Engineer: The target is a DUF7683 domain-containing protein from Tellurirhabdus, possibly just one domain of it.

Target sequence: MALDTEDPGPIQRVVSVFEKESSQFVKLIPLQHFSLEKYKATFDVPANDPSMHEFYEISPEHMPLFRDENIGFAFDEHIYYVECARIEKESSA

Starting antibody Fv, numbered sequentially along each chain: VH: QVQLVQSGAEVKKPGESVKVSCKASGYGSTTYPIHWVRQAPGQGLEWMGWIRIKGGLLQYNEKFKGRVTITADKSTSTAYMELSSLRSEDTAVYYCARDEYGLVYWGQGTTVTVSS VL: DIQMTQSPSSLSASVGDRVTITCKASQNVYTNVAWYQQKPGKAPKLLISSASSLQSGVPSRFSGSGSGTDFTLTISSLQPEDFATYFCQQDYIYTWTFGQGTKVEIK

Here is the predicted structure of the unmutated complex.
Amino acid sequence: MALDTEDPGPIQRVVSVFEKESSQFVKLIPLQHFSLEKYKATFDVPANDPSMHEFYEISPEHMPLFRDENIGFAFDEHIYYVECARIEKESSA
Amino acid sequence: QVQLVQSGAEVKKPGESVKVSCKASGYGSTTYPIHWVRQAPGQGLEWMGWIRIKGGLLQYNEKFKGRVTITADKSTSTAYMELSSLRSEDTAVYYCARDEYGLVYWGQGTTVTVSS
Amino acid sequence: DIQMTQSPSSLSASVGDRVTITCKASQNVYTNVAWYQQKPGKAPKLLISSASSLQSGVPSRFSGSGSGTDFTLTISSLQPEDFATYFCQQDYIYTWTFGQGTKVEIK
């Protein structure tokens, strides 16, 4: 399934960080323990994005997923997203 | 169909501001980043920044810091780029383009002429 | 900032020629390079993403290669509609820089 294939080729999954007040980009934090299966079970991933290539906002209820990531979440100052940063892009159909 | 439609040409004087709109339609119109790229006559392409219409998340090219403001109206799926304190070297075609693992969809371009 | 330097700035070629355009990044961008074609008065068109991935609807005579800092766009047999300006662009993790462009003219 193009819908279900594992990440093809070198892909870096990251947390992107934005300032809450200005919405400006701050930095990327690489994920050490990404699992597509676990992340799909946690986020509301629509059927048309089966590989989680879109942006997914991280909320306090998602914290168990990140306990081993050594990320200092400060939701009062920042907005956080899980996203795919690719070293190689796949062709879209 | 994914489509980006930009506002019409502008003629401005130095020191004025210009605001260009980019109405996005089709699948993912508010969730995929919309980039602003300009091209001066006979010159190459220059990236200015991007915005995700949903959430208003953005990033600026530091070259334009303090002069460019990128905003969005989620209800109309429209991104805006405002460039202030215009100079003659800001004369260019301004494009919006949707990032879908590369700048796949482009608006038609908006010509801004800054006459000295 | 990551600079992208294209070579040559312009070239003259005949229909049927093999054309090679190169792009050098000032630092490692892995395979995060795209190539665009632009005709006068029109917006750029994406040809290749991720250094070598051909965009849907782009003729197979176009190909891209490279990784790290050195990248190449090749047109295997130039056609009349291929006379245009070509831009490389790096998009390595939240940075975007275009090369200065290569104008391909009819000889």

Analyst: All structures and outcomes here are computed predictions, untested by experiment.

Engineer: Does light-chain T31I/S50K bring stronger binding than the starting sequence?

Analyst: No, predicted binding is far weaker. Before the edits, T31 in CDR-L1 only grazes target E88, and S50 in CDR-L2 has no stable contact. The variant cannot be placed reliably, so contacts offer no explanation.

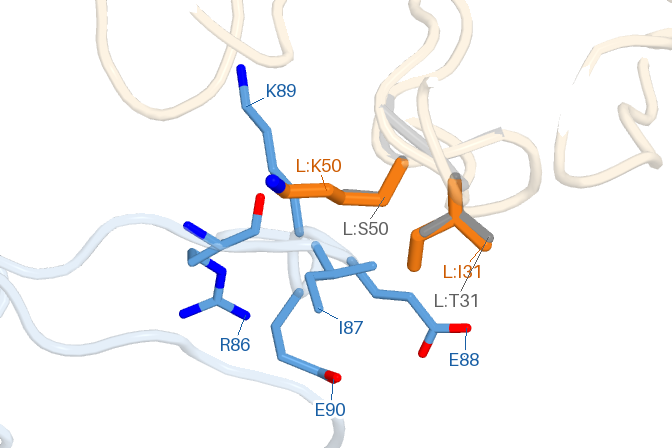
Light-chain T31I/S50K overlaid on the parent's pose near target R86 to E90, with old side chains gray, new ones orange and target residues blue. Each close-up shows one of several predicted models, with close polar atoms joined by dashes; the text goes by what most predictions agree on, which may be fewer bonds.

Engineer: How would binding shift with light-chain N32W/D91Y?

Analyst: It would likely weaken greatly. N32 in CDR-L1 brushes target R86, I87 and E88, while D91 in CDR-L3 makes no consistent contact. Two bulky aromatics may crowd this region, but the variant has no dependable pose to show it.

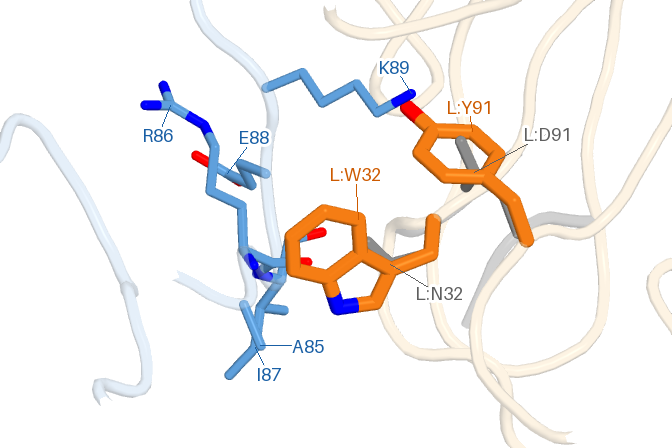
Light-chain N32W/D91Y overlaid on the parent's pose near target A85 to K89.

Engineer: Could you check whether heavy-chain T31S/G55K gives the target a stronger partner?

Analyst: Yes, a stronger one is predicted. In CDR-H1, threonine's faint touch on target E54 becomes a hydrogen bond from serine. In CDR-H2, glycine only skims target S23, whereas lysine rests against target F55, plausibly using its long hydrocarbon stem. Either edit could be responsible, and both enter the parent sequence.

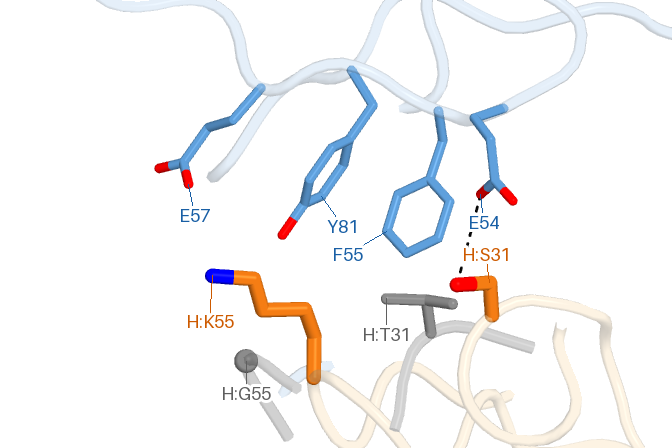
Heavy-chain T31S/G55K with target E54, F55, E57 and Y81.

Engineer: Determine whether heavy-chain L58G with light-chain Y30K retains, exceeds or falls short of the parent's binding.

Analyst: It falls short in the prediction. Glycine in CDR-H2 keeps the backbone hydrogen bonds to target S23 and F25 but loses leucine's packing on target Q24. In CDR-L1, lysine trades tyrosine's packing on target E88 and K89 for a salt bridge with E88. The pose moves, and heavy-chain L57 leaves target F55 for S23. The new charge pair may not repay the lost packing.

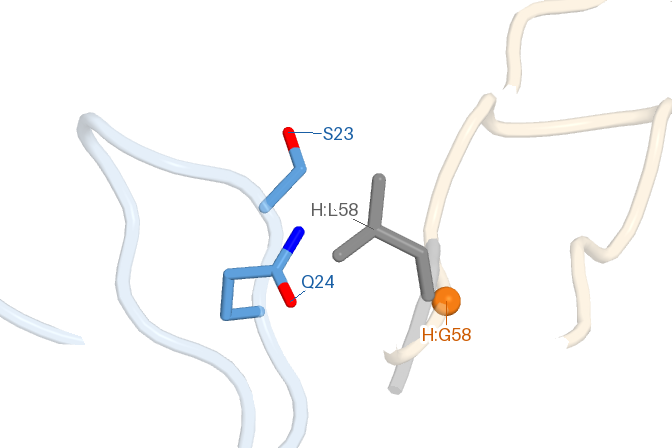
Heavy-chain L58G with target S23 and Q24.

Engineer: Does light-chain Y92K/I93F strengthen binding over the parent sequence?

Analyst: Yes, stronger binding is predicted. In CDR-L3, lysine keeps tyrosine's packing on target E88 and adds a salt bridge, while phenylalanine gives up isoleucine's contact with target L28. Heavy-chain K54 also pairs with target E54, and light-chain Y30 reaches target E90. Better charge matching may help, though neither edit is isolated. Both carry forward.

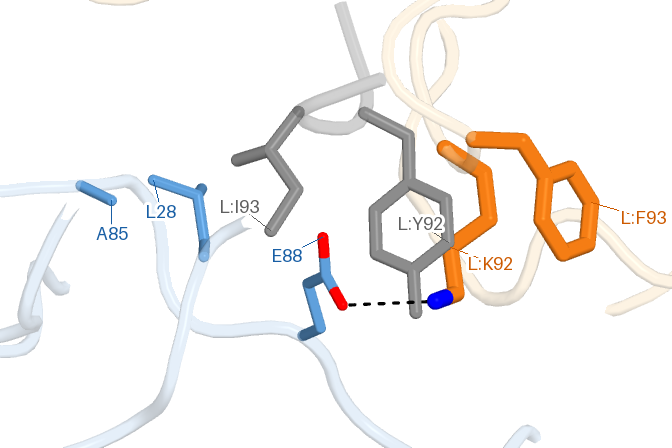
Light-chain Y92K/I93F with target L28, A85 and E88.

Engineer: What would light-chain S50L/D91N do to binding?

Analyst: It would likely weaken. In the current parent, S50 hydrogen-bonds to target R86 and D91 forms a salt bridge with it. Leucine instead lies against target G9 and P10, and neutral asparagine merely packs on R86. Heavy-chain D99 picks up a salt bridge to that arginine, but light-chain K92 loses target E88. The original polar partners seem to suit R86 better.

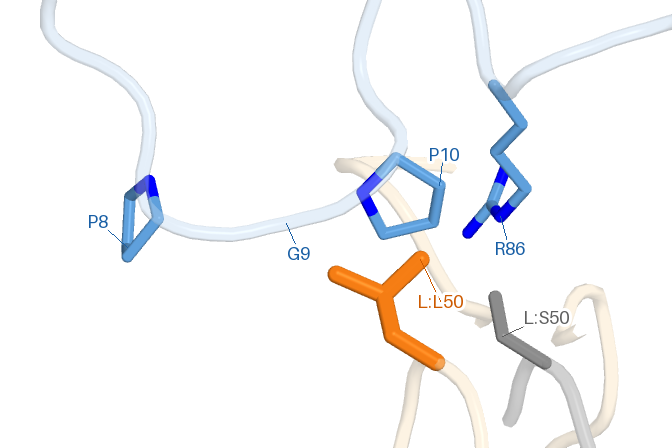
Light-chain S50L with target P8, G9, P10 and R86.

Engineer: Would heavy-chain K55I with light-chain S53D make a stronger partner?

Analyst: No, a much weaker one is predicted. Isoleucine keeps lysine's contact with target F55 and adds Y81. Aspartate in CDR-L2 grazes target P10, where serine had no stable contact. The pose shifts, and despite some new contacts, heavy-chain K54 loses target E54, heavy-chain L57 loses target F55, and light-chain S50 loses target R86. Both edits make the binder more negative, which may suit this acidic target poorly.

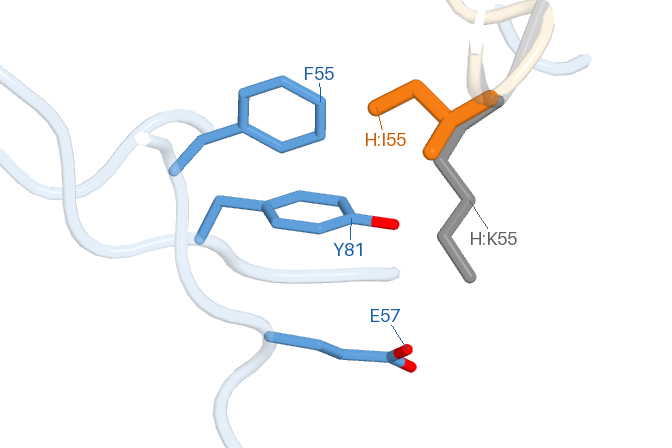
Heavy-chain K55I with target F55, E57 and Y81.

Engineer: Does heavy-chain G56L with light-chain S53L retain, exceed or fall short of the parent's binding?

Analyst: It roughly retains it, as modelled. Leucine at 56 in CDR-H2 skims target S23 just as glycine does. Leucine at 53 gains packing on target P10, with no evident benefit. The parent sequence stays.

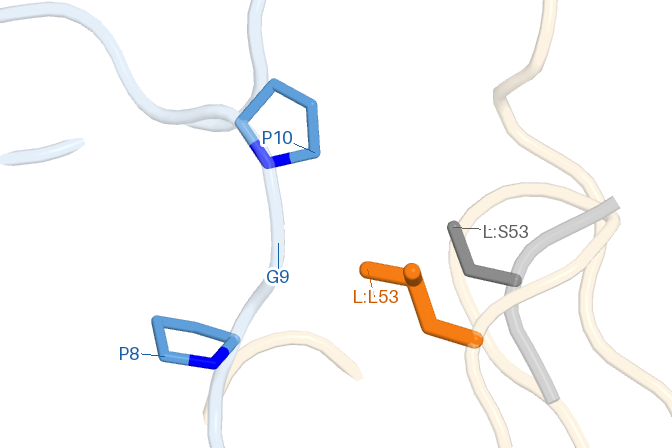
Light-chain S53L with target P8, G9 and P10.

Engineer: Does light-chain N32R/D91W bring stronger binding?

Analyst: No, computed binding weakens. Arginine packs on target I87, where asparagine only brushed E88. Tryptophan loses aspartate's salt bridge to target R86 and finds no lasting replacement. The pose shifts, separating light-chain K92 from target E88 and heavy-chain Y101 from target P8. Losing the acidic partner for R86 plausibly contributes.

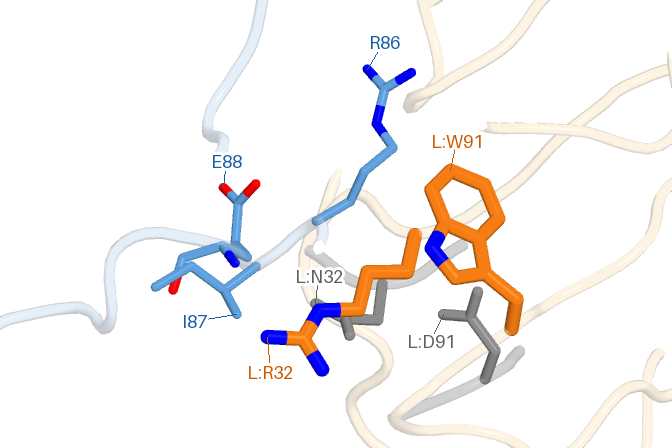
Light-chain N32R/D91W with target R86, I87 and E88.

Engineer: How would binding change with heavy-chain G56T and light-chain S49N?

Analyst: It would likely weaken sharply. Threonine, like glycine, hardly reaches target S23, and asparagine at framework position 49 loses serine's faint contact with target R86. These small differences explain little, but the effects may be indirect: light-chain S50 loses its hydrogen bond to R86, and packing disappears between heavy-chain Y101 and target P8 and between light-chain K92 and target E88.

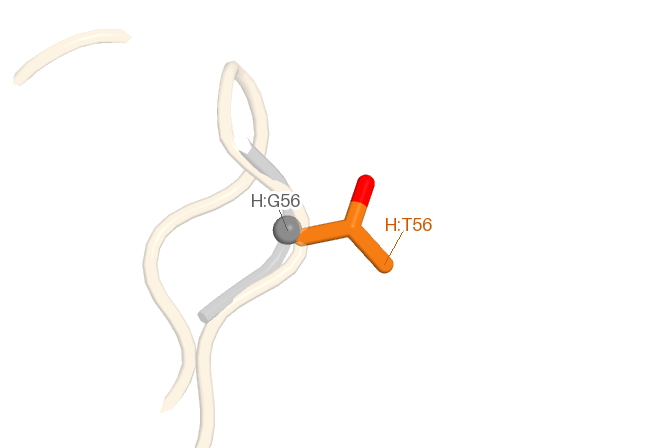
Heavy-chain G56T, with no target residue close enough to draw.

Engineer: Could you check whether heavy-chain Q59P with light-chain D91Y makes a stronger partner?

Analyst: No, the prediction is a far weaker one, with no trustworthy pose. In the parent, Q59 in CDR-H2 packs on target F25, and D91 pairs with target R86. Tyrosine removes that charge, and proline could distort the backbone beside heavy-chain L58's hydrogen bonds. Either might be to blame.

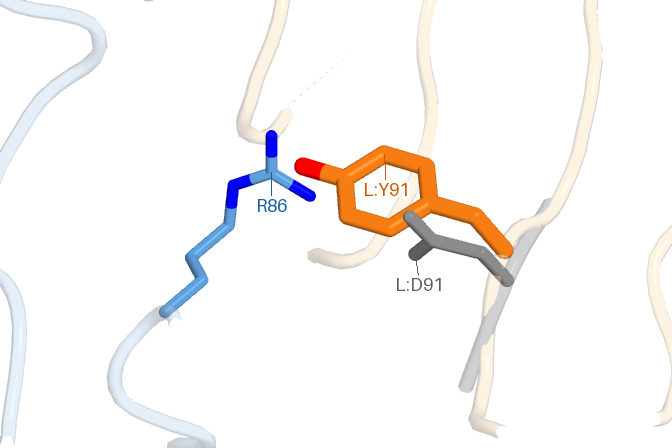
Light-chain D91Y overlaid on the parent's pose beside target R86.

Engineer: Determine how heavy-chain L58S/Y101F compares with the parent sequence.

Analyst: Its predicted binding falls far short. Serine keeps the backbone bonds to target S23 and F25 but swaps packing on Q24 for a hydrogen bond. In CDR-H3, tyrosine packs on target P8, I11 and A85 and makes a backbone hydrogen bond to R86; phenylalanine here only packs on R86. The pose moves, with heavy-chain K54 losing target E54 and F55, and light-chain S50 losing R86. Both replacements of L58 accompany a shift, suggesting leucine helps seat the binder.

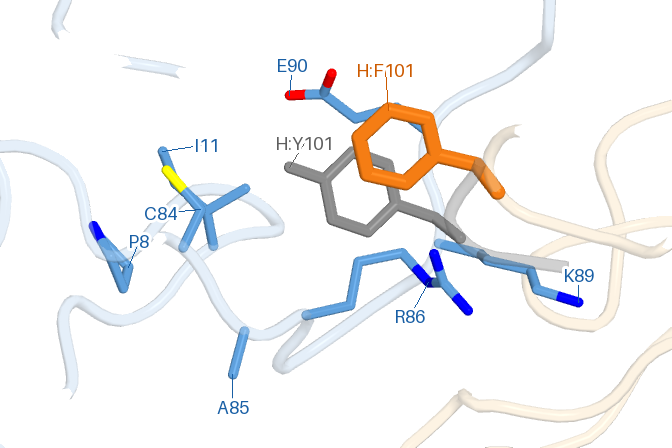
Heavy-chain Y101F with target P8, I11, C84, A85, R86, K89 and E90.

Engineer: Does heavy-chain R52S with light-chain S53I improve binding?

Analyst: No, modelled binding is far weaker, and no reliable pose emerges. R52 in CDR-H2 lies against target F55 and forms a salt bridge with E83; serine lacks the reach and charge for that role. S53 has no stable contact to lose, so the arginine is the likelier cause, though isoleucine cannot be cleared.

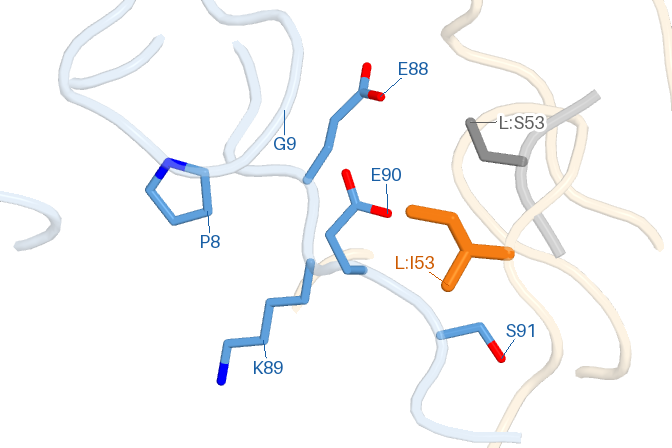
Light-chain S53I with target P8, G9 and E88 to S91.

Engineer: How would binding shift with heavy-chain Y101F/L103I?

Analyst: It would probably strengthen. Phenylalanine keeps tyrosine's contact with target P8 and its backbone bond to R86, while packing on C84 and R86 replaces that on I11 and A85. Position 103, also in CDR-H3, makes no steady contact with either side chain. The pose adjusts, and light-chain Y30 takes over from K92 against target E88. Since Y101F also appears in a much poorer variant, its effect seems to depend on the accompanying edit. Both edits join the parent sequence.

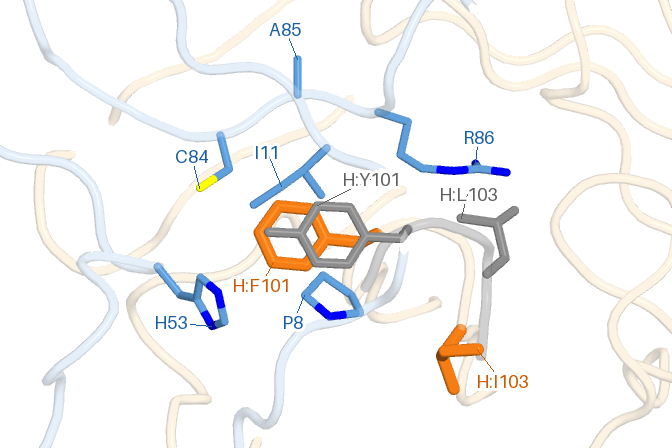
Heavy-chain Y101F/L103I with target P8, I11, H53, C84, A85 and R86.

Engineer: Would heavy-chain S31F/L57Y give the target a stronger partner?

Analyst: No, a far weaker one is expected. Phenylalanine packs on target E54 and F55 but sacrifices serine's hydrogen bond to E54. Tyrosine in CDR-H2 keeps leucine's contacts with target F18 and Y81, adds S23 and I79, and loses F55. Heavy-chain Y60 also leaves target Q24. The larger rings may fit less well despite touching more.

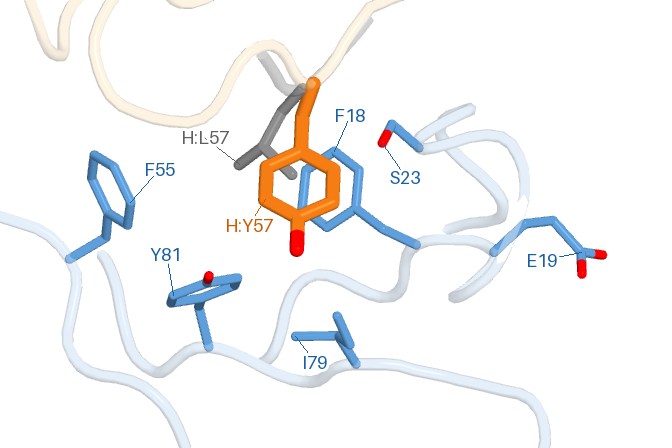
Heavy-chain L57Y with target F18, E19, S23, F55, I79 and Y81.

Engineer: Does heavy-chain R52K with light-chain Y94N retain, exceed or fall short of the parent's binding?

Analyst: It is predicted to roughly retain it. Lysine preserves arginine's packing on target F55 and salt bridge with E83, suggesting that a long, positive side chain is what matters. Asparagine in CDR-L3 keeps tyrosine's contact with target F25 but loses L28 and the hydrogen bond to E83, with no clear net cost. The parent sequence stays.

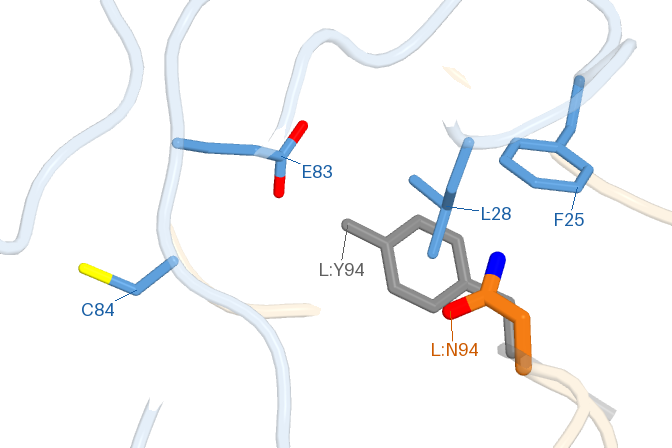
Light-chain Y94N with target F25, L28, E83 and C84.

Engineer: Which design is best overall?

Analyst: The one carrying heavy-chain T31S/G55K/Y101F/L103I and light-chain Y92K/I93F. Its predicted binding is far better than the start's, with moderate confidence in the interface.

Final sequence: VH: QVQLVQSGAEVKKPGESVKVSCKASGYGSTSYPIHWVRQAPGQGLEWMGWIRIKKGLLQYNEKFKGRVTITADKSTSTAYMELSSLRSEDTAVYYCARDEFGIVYWGQGTTVTVSS VL: DIQMTQSPSSLSASVGDRVTITCKASQNVYTNVAWYQQKPGKAPKLLISSASSLQSGVPSRFSGSGSGTDFTLTISSLQPEDFATYFCQQDKFYTWTFGQGTKVEIK

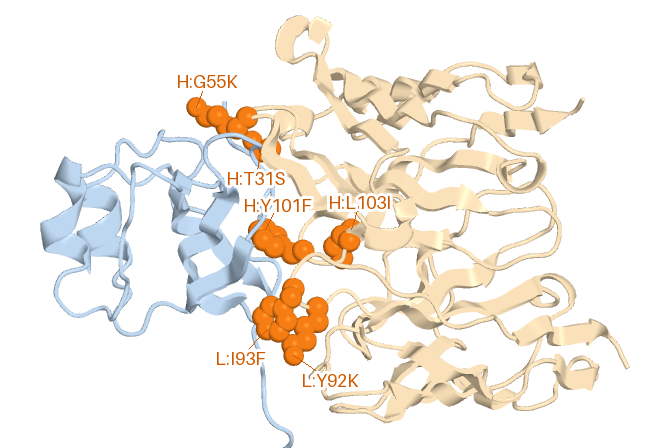
The final complex, with the target pale blue, the binder pale orange and side chains differing from the start as orange spheres.

Engineer: What does this target want from a binder?

Analyst: The predictions favor the following, though paired edits leave individual credit uncertain. On the heavy chain, W50 and L57 cover the aromatic surface around target F18, while L58 packs on target Q24 and bonds through its backbone to S23 and F25. Position 52 suits arginine or lysine for target E83 and F55, lysines at 54 and 55 lie against F55, and a small hydroxyl side chain at 31 suits target E54.

Target R86 favors an acid at light-chain 91, serine at light-chain 50, and a backbone bond from an aromatic residue at heavy-chain 101. Light-chain Y30 and F93 pack around target E88, whose salt bridge with light-chain K92 appears dispensable.

The predictions argue against replacing light-chain D91, shortening heavy-chain 52 or 58, or putting rings at heavy-chain 31 and 57 together. Extra packing is not favored when it costs these polar anchors.